# A helical minibinder on the TIR-like domain of ThsB

A tyrosine on a surface loop marks this site on the Thoeris protein ThsB, a TIR-like domain-containing protein from Bacillota. It offers a partner both an aromatic ring for packing and a hydroxyl for hydrogen bonding.

Target sequence: MPSLKTYDLFISHAWLYGDDYDNLINLLDKASYFYYRNYSAPKEKPLAISNNAFDYQIKEAIDKKIKPVNCVIILGGMYAHRKWMKYELEAAKKLRKPIIIVAPRGQERMPIELQQYPVVRWNTDSIITAIRQLSR

Starting binder: SIYREQDLKDFLKLFRKKFIKLYRKYKSGKISKETFEFKARFFFEILFEFLSEYTGIEFSDEFTNNFSNFILNYALEAFIKFLKQ

The two are predicted to dock like this:
């Protein structure tokens, strides 16, 4: 039986807002017996920081979002905002959060920063299984 | 660079599509000017990160900010017209 636990997830979308992020959210929303909360910034309102925020303010905002989560999901892609992605990776490692890389369908390459992490297939069962196995 | 010429073409097509969509949300009133400008600066950062990796040329934060300020304050309509060509 799948867990009845509600998973607190940070789902990165530090790239051009594309269909892949929305498709991932739809995939998770449709999964049977899988319950989660998305702690990442809303699609229409990124992290609540000023337009001219300093790097430390950006890092602090990301840390606050990641601190309560069970795991961090990085949507892999060639066109990521690499500076933001690096901050997310730094926070996840510092806070000892599991990191799951999900590759969008048809994308076999990703930034060098992600190449050290195992990649989960674009498949509902694979993604859900990885979340349940890595989240305690 | 890990990017190929086709990657550049694909990126620019995606950038054009998404930036025009963002602009339309702003002009229709779905998002505020502040939200539009924040997201637009985010898009310009991604643009110059990609171009830096593709060309090997470094673009400073100052350059990126000056570009964003110029487009957003003085040339937004012209930039949109350019993107629609």
């Amino acid at each position: 039986m799948p867990s009845l636990k509600t998973y607190d997830l940070f789902i990165s979308h530090a790239w051009l807002y594309g269909d892949d992020y929305d498709n991932l959210i739809n995939l998770l929303d449709k999964a049977s017996y899988f319950y989660y909360r998305n702690y990442s910034a809303p699609k229409e309102k990124p992290l609540a920081i000023s337009n001219n925020a300093f790097d430390y303010q950006i890092k602090e905002a990301i840390d606050k979002k990641i601190k309560p989560v069970n795991c961090v999901i990085i949507l892999g892609g060639m066109y990521a905002h690499r500076k933001w992605m690096k901050y997310e990776l730094e926070a996840a490692k510092k806070l000892r959060k599991p990191i799951i890389i999900v590759a969008p369908r048809g994308q076999e390459r990703m930034p060098i920063e992600l190449q050290q992490y195992p990649v989960v297939r674009w498949n509902t069962d694979s993604i859900i299984t990885a979340i349940r196995q890595l989240s305690r | 660079s890990i990017y190929r010429e086709q990657d550049l073409k694909d990126f620019l097509k995606l950038f054009r599509k998404k930036f025009i969509k963002l602009y339309r949300k702003y002009k229709s009133g779905k998002i505020s000017k502040e939200t539009f400008e924040f997201k637009a600066r985010f898009f310009f950062e991604i643009l110059f990160e990609f171009l830096s990796e593709y060309t090997g040329i470094e673009f400073s934060d100052e350059f990126t900010n000056n570009f964003s300020n110029f487009i957003l304050n003085y040339a937004l309509e012209a930039f949109i017209k350019f993107l629609k060509q």

That tyrosine, the target's Tyr79, shares its loop with Met78 and His81, while another target loop presents Trp15 and Leu16. The 85-residue minibinder meets them with its N-terminal loop and first two helices. All structures and binding outcomes described here come from computation, and none has been measured. Each mutant is made from the best design so far and compared with it.

## Helix 1 and the rim of the site

D7Y replaces an aspartate in the binder's helix 1 that forms a salt bridge with the target's Arg109 and a backbone hydrogen bond to its Tyr79. The substitution is predicted to be harmful, and the mutant cannot be placed reliably on the target. Lost charge pairing, added bulk or both may be responsible.

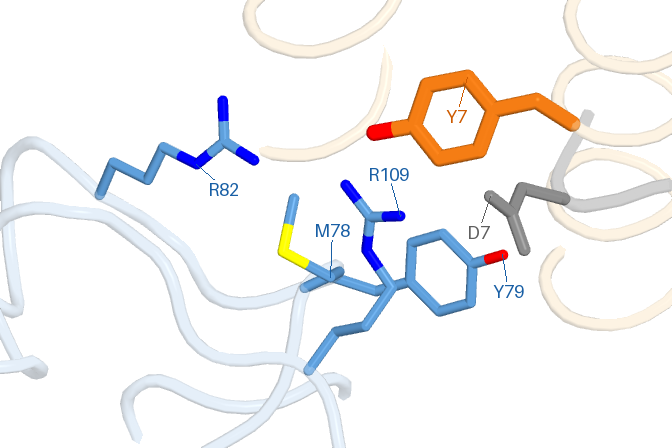
D7Y near Met78, Tyr79, Arg82 and Arg109, with the old side chain in gray, the new one in orange and target residues in blue. Throughout, dashed lines are the polar contacts of just the one model drawn; the text goes by what most predictions agree on, which may be fewer bonds.

In helix 2, F38R changes a phenylalanine that rests against the target's Pro46 and Asn51. The mutant is expected to bind about as well as the starting design. Arginine finds no lasting partner, which suggests that the ring's contacts contribute little here.

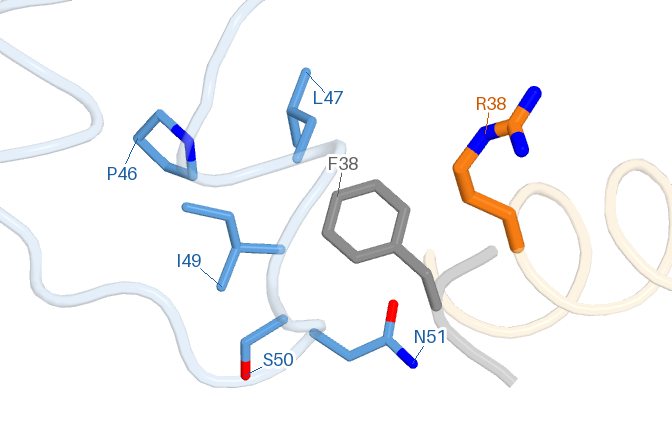
F38R beside the target segment from Pro46 to Asn51.

D61N removes the charge from a helix 3 aspartate that grazes the target's Lys83. This is predicted to be harmless. Asparagine stays just as peripheral, and a new contact between the binder's Arg41 and the target's Asn51 brings no evident gain.

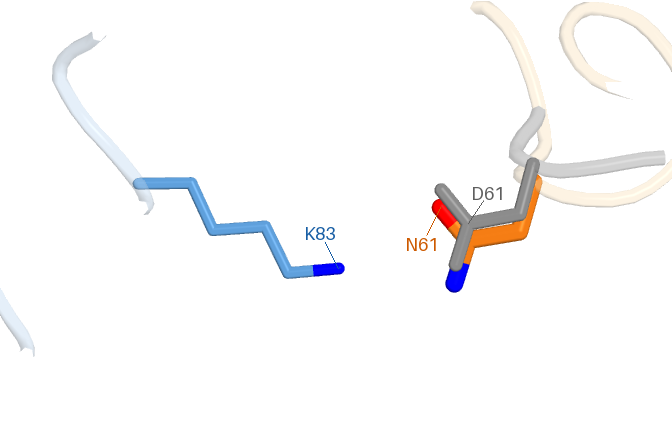
D61N with the target's Lys83.

Back in helix 1, F11K puts lysine in place of a ring lying against the target's Leu16 and Tyr79. A much weaker binder is expected, with no dependable binding geometry. The likely cause is that a flexible, charged side chain covers these nonpolar surfaces poorly and is costly to remove from water.

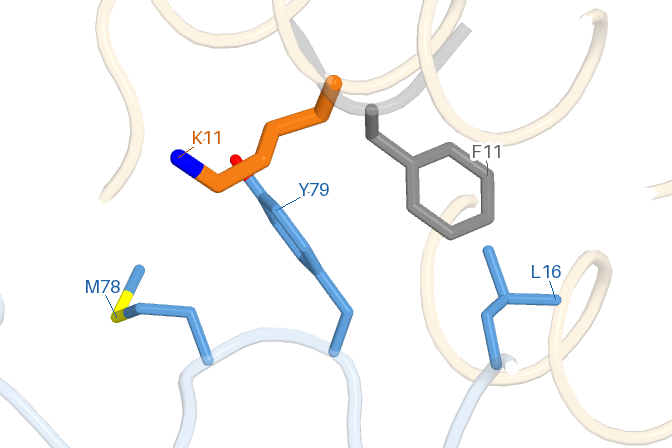
F11K laid onto the earlier design's pose, with the target's Leu16, Met78 and Tyr79.

T35Q lengthens a helix 2 residue that only just reaches the target's Glu44. Predicted binding is essentially unchanged. Glutamine brushes the target's Glu44 and Lys45, probably too lightly to matter.

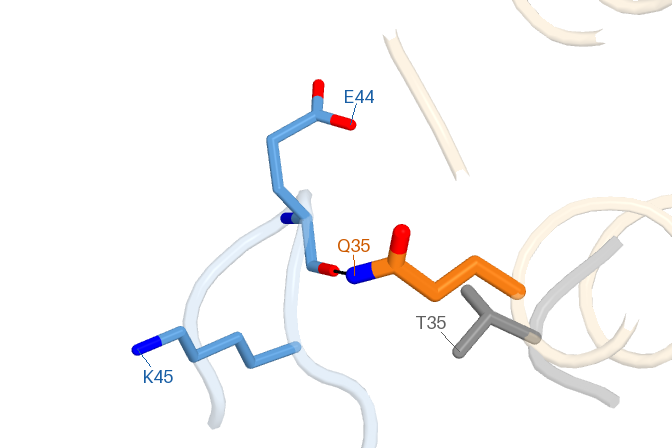
T35Q with the target's Glu44 and Lys45.

F11E exchanges the phenylalanine on the target's Leu16 and Tyr79 for an acid. It is predicted to be very harmful, and the complex again has no well-defined arrangement. Since both charges fare badly, the loss of a hydrophobic ring is a better explanation than repulsion by any one neighbor.

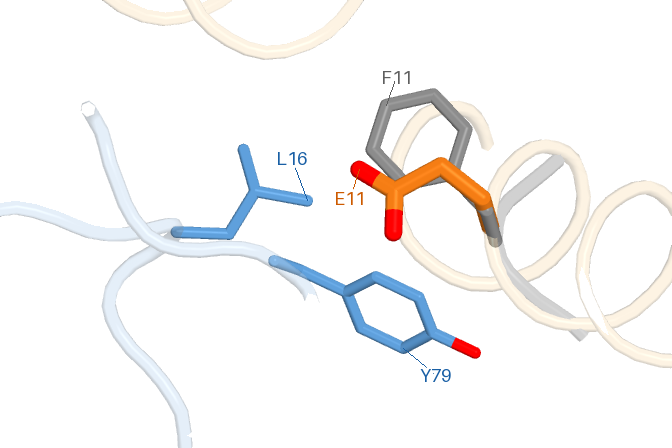
F11E superimposed on the earlier design's pose, with the target's Leu16 and Tyr79.

With F38I, a branched aliphatic group takes over from the ring on the target's Pro46 and Asn51. The mutant is expected to be neither a stronger nor a weaker binder. Isoleucine makes no persistent contact, while the binder's Arg41 meets the target's Asn51. Two very different replacements thus suggest that this ring is dispensable.

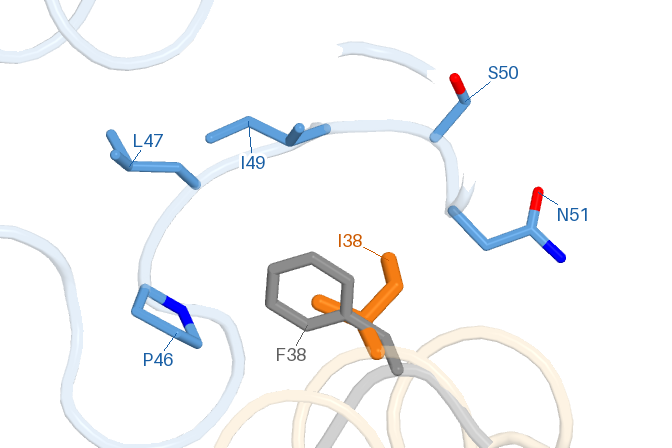
F38I alongside target residues Pro46 through Asn51.

D10S shortens a helix 1 aspartate at the fringe of the target's Tyr79. The substitution is predicted to be harmless. Serine also skims the tyrosine, and the binder's Arg41 again reaches the target's Asn51. Position 10 apparently needs no charge.

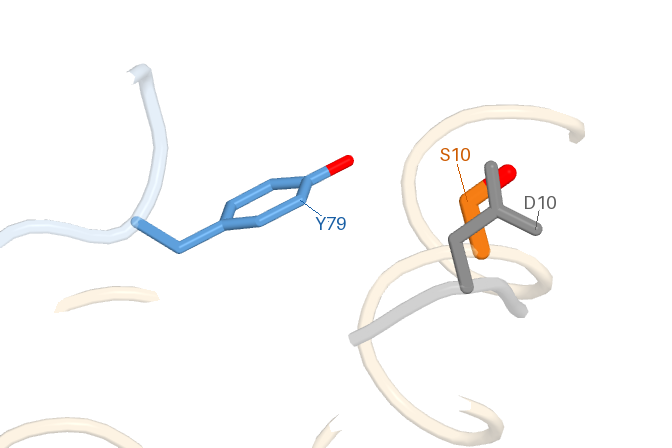
D10S next to the target's Tyr79.

## Helix 2 and the target's tryptophans

R41S trims a helix 2 arginine that has no regular target partner in the starting design. No change in binding is predicted. Serine likewise stays out of contact, and the binder's Lys39 loses its hydrogen bond to the backbone of the target's Lys43, seemingly at little cost. The starting sequence remains the best design so far.

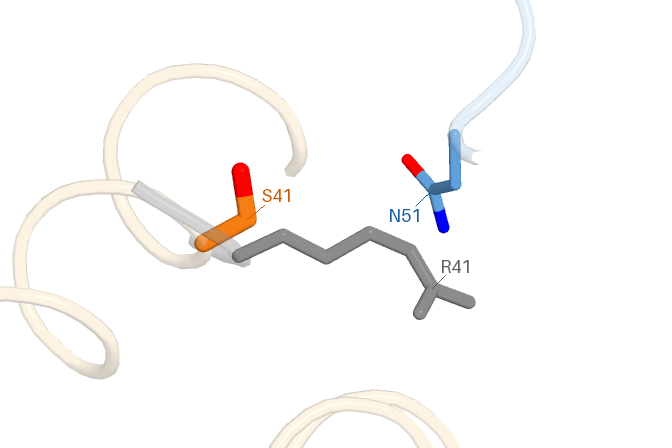
R41S with the target's Asn51.

F42M alters the helix 2 residue seated among the target's Trp15, His81 and Trp84. It is predicted to be helpful, and the mutant becomes the best design so far. Methionine keeps the same partners, and the binder's Phe38 now also touches the target's Trp84. A flexible thioether may fit between these aromatic groups more comfortably than a rigid ring does.

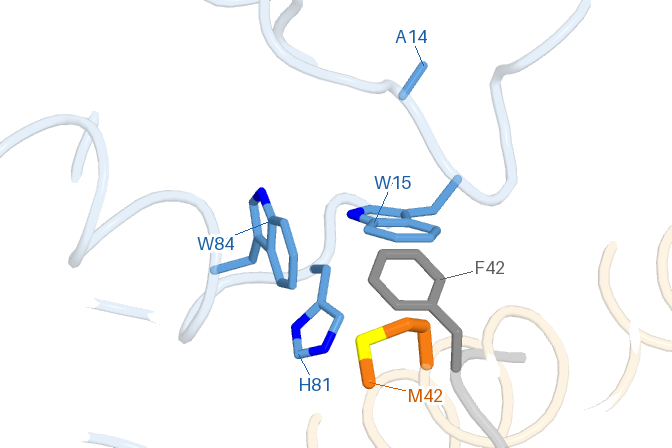
F42M among the target's Ala14, Trp15, His81 and Trp84.

On that background, K39L replaces a lysine that lies against the target's Glu44 and hydrogen bonds to its Lys43 backbone. The expected result is a binder of similar strength, so lysine is retained. Leucine contacts the target's Trp15 and Glu44, but the hydrogen bond goes, the binder's Phe38 leaves the target's Ile49 and Trp84, and the binder's Asp61 loses a salt bridge to the target's Lys83. Gains and losses may cancel.

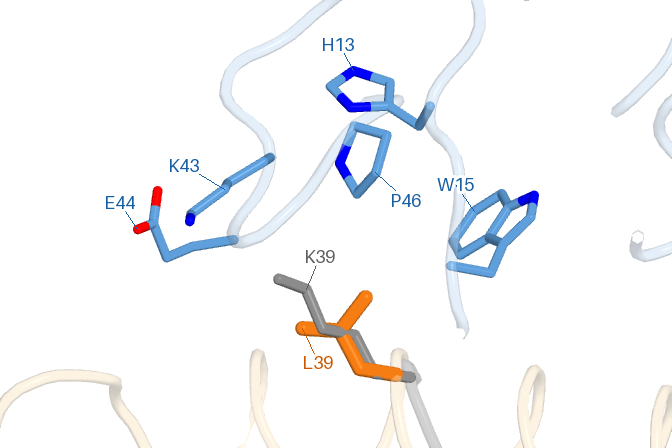
K39L with the target's Trp15, Lys43, Glu44 and Pro46.

## Around the tyrosine loop

I2E changes an isoleucine in the binder's N-terminal loop that leans on the target's Met78 and makes a backbone hydrogen bond to its Arg109. The mutant is expected to be a much stronger binder, and I2E is carried forward with F42M. Glutamate forms a salt bridge with the target's Arg82 and nestles against its Ile112, hydrogen bonding to that residue's backbone, despite the like charge of the target's Glu113 nearby.

Neighboring contacts shift too. The binder's Tyr3 gains a hydrogen bond to the target's Arg82, and the binder's Asp7 trades its backbone bond to the target's Tyr79 for a side-chain bond and packing. This polar network plausibly anchors the N-terminus, outweighing the loss of the binder's Asp61 salt bridge to the target's Lys83.

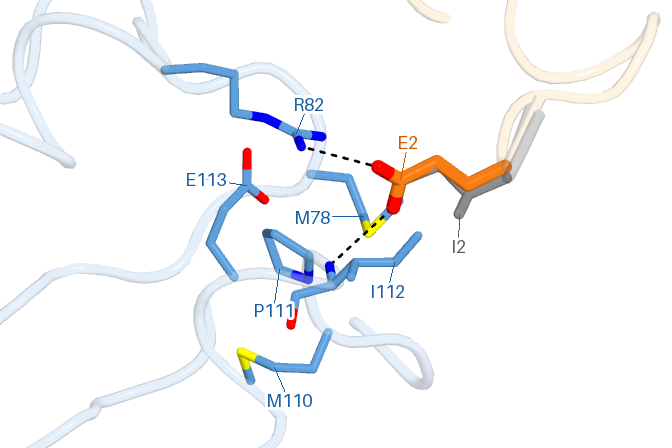
I2E with the target's Met78, Arg82, Ile112 and Glu113.

E45Q neutralizes a helix 2 glutamate that touches and hydrogen bonds to the target's His81 and pairs with its Lys83. It is predicted to be harmless, but is not kept. The amide preserves the histidine contacts, and the binder's Asp61 takes up a salt bridge with the target's Lys83, perhaps compensating for the one lost.

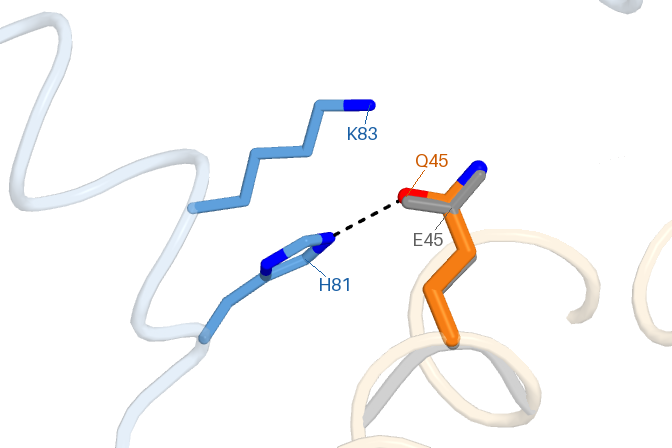
E45Q beside the target's His81 and Lys83.

D10Y enlarges the binder's Asp10, which by now rests on the target's Tyr79. Binding is expected to stay about the same. The new ring lies against the same tyrosine, and together with the serine result this suggests a position tolerant of size.

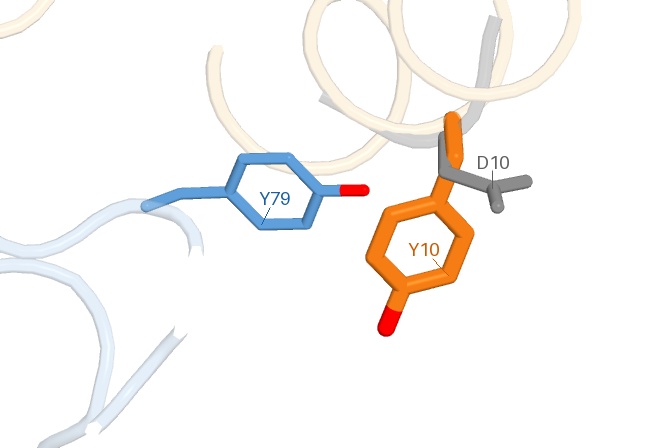
D10Y with the target's Tyr79.

F50M replaces a helix 2 phenylalanine that also lies against the target's Tyr79. The substitution is predicted to be very harmful. Methionine still reaches the tyrosine, but the binder's Asp7 and Asp10 stop packing there, and Asp7 reverts to a backbone hydrogen bond. New contacts from the binder's Glu2 and Phe11, to the target's Arg109 and Leu16 respectively, do not make up for this. The flat ring of Phe50 may hold the tyrosine in position for its other partners.

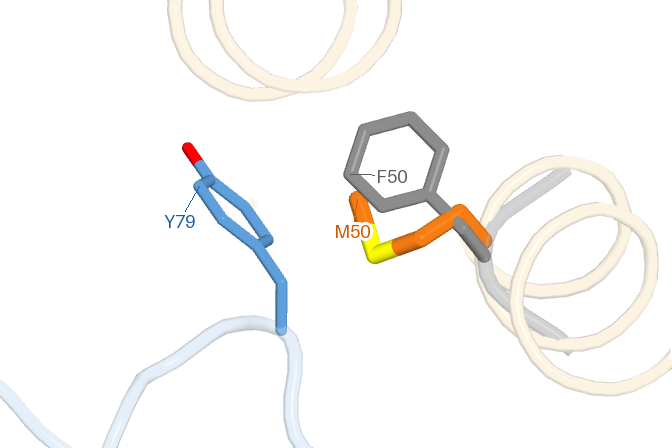
F50M next to the target's Tyr79.

## Polar side chains of helices 1 and 3

K18Q changes a helix 1 lysine that touches the target's Leu16 and forms a salt bridge with its Asp19. A stronger binder is expected, and K18Q joins I2E/F42M in the best design so far. Glutamine keeps the leucine contact and hydrogen bonds to the aspartate, while the binder's Lys17 takes over the salt bridge and its Phe11 settles on the target's Leu16. The benefit probably comes from adding a hydrogen bond while a neighbor preserves the charge pair.

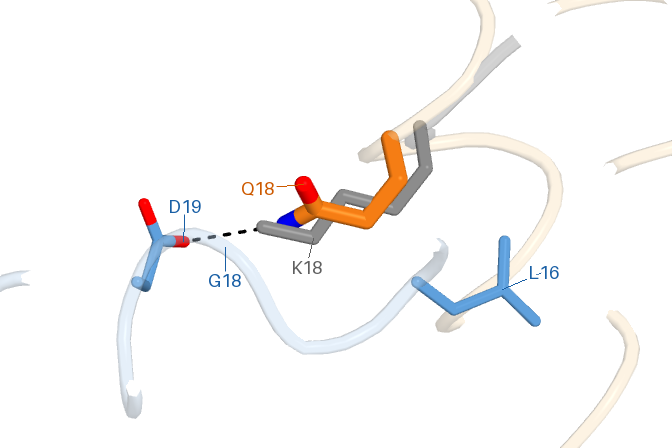
K18Q with the target's Leu16, Gly18 and Asp19.

N69D adds a charge at a helix 3 position with no consistent target contact. It is predicted to be harmless. Aspartate remains outside the interface, and although the binder's Phe38 picks up the target's Lys45 and Trp84, no advantage follows.

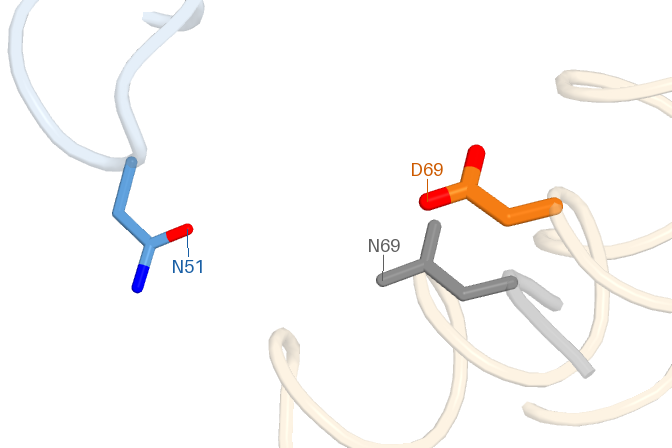
N69D with the target's Asn51.

D61E extends another helix 3 side chain, which at this stage has no stable partner on the target. The mutant is expected to bind about equally well. Glutamate finds no partner either, consistent with this helix playing little direct part in recognition.

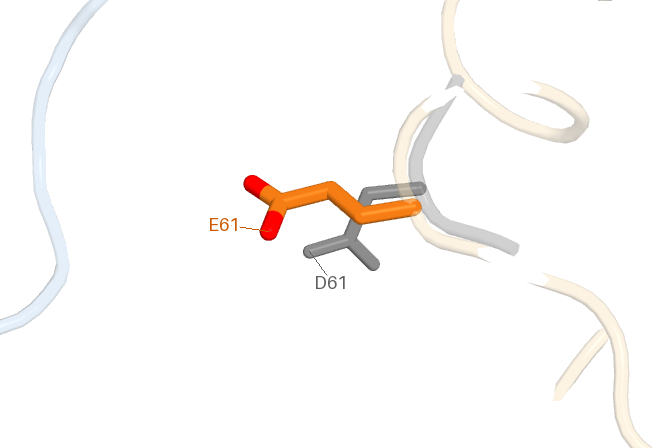
D61E, with no target residue close enough to be drawn.

D7E adds a methylene to the helix 1 aspartate that now packs against and hydrogen bonds to the target's Tyr79 while pairing with its Arg109. This mutant is expected to be a much weaker binder. Glutamate keeps the salt bridge but loses the tyrosine, and the binder's Glu2 lets go of the target's Arg82 and Ile112. The binder's Ile46 gains contact with the target's Ala80, and the binder's Glu49 pairs with the target's Arg82, without repairing the loss. As both larger replacements fare poorly, position 7 seems to depend on a short reach, and charge alone is insufficient.

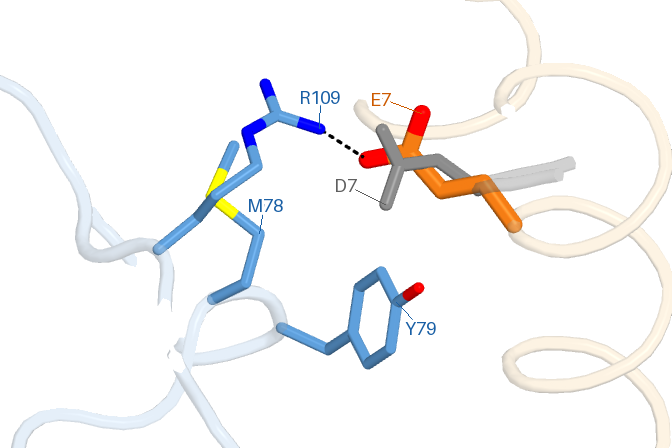
D7E with the target's Met78, Tyr79 and Arg109.

## The interface as a whole

The best design overall carries I2E/K18Q/F42M. It is expected to be a much stronger binder than the starting design, and its interface is modelled with confidence.

Final binder: SEYREQDLKDFLKLFRKQFIKLYRKYKSGKISKETFEFKARMFFEILFEFLSEYTGIEFSDEFTNNFSNFILNYALEAFIKFLKQ

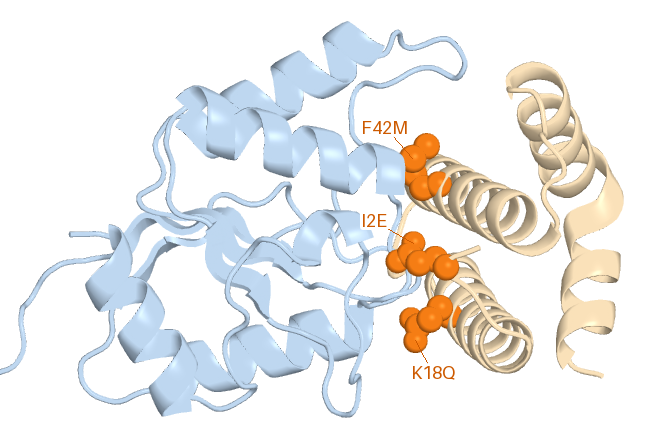
The whole final complex, with the target in pale blue, the binder in pale orange and side chains that differ from the start as orange spheres.

The predictions favor a binder that closely surrounds the target's Tyr79, with a short aspartate at position 7 and phenylalanines at 11 and 50. They also favor glutamate at position 2 to engage the target's Arg82 and Ile112 backbone, flexible methionine at 42 among the target's Trp15, His81 and Trp84, and glutamine at 18 sharing the target's Asp19 with a neighboring lysine. The binder's Tyr3, Phe43, Ile46 and Glu49 also line the modelled interface, although no substitution tests them.

Binder positions 10, 35, 38, 39, 41, 45, 61 and 69 accept the replacements tried without predicted gain. The changes to avoid are a charge at 11, a larger side chain at 7 and methionine in place of the ring at 50. At these last two positions, even a conservative substitution can carry a large predicted cost.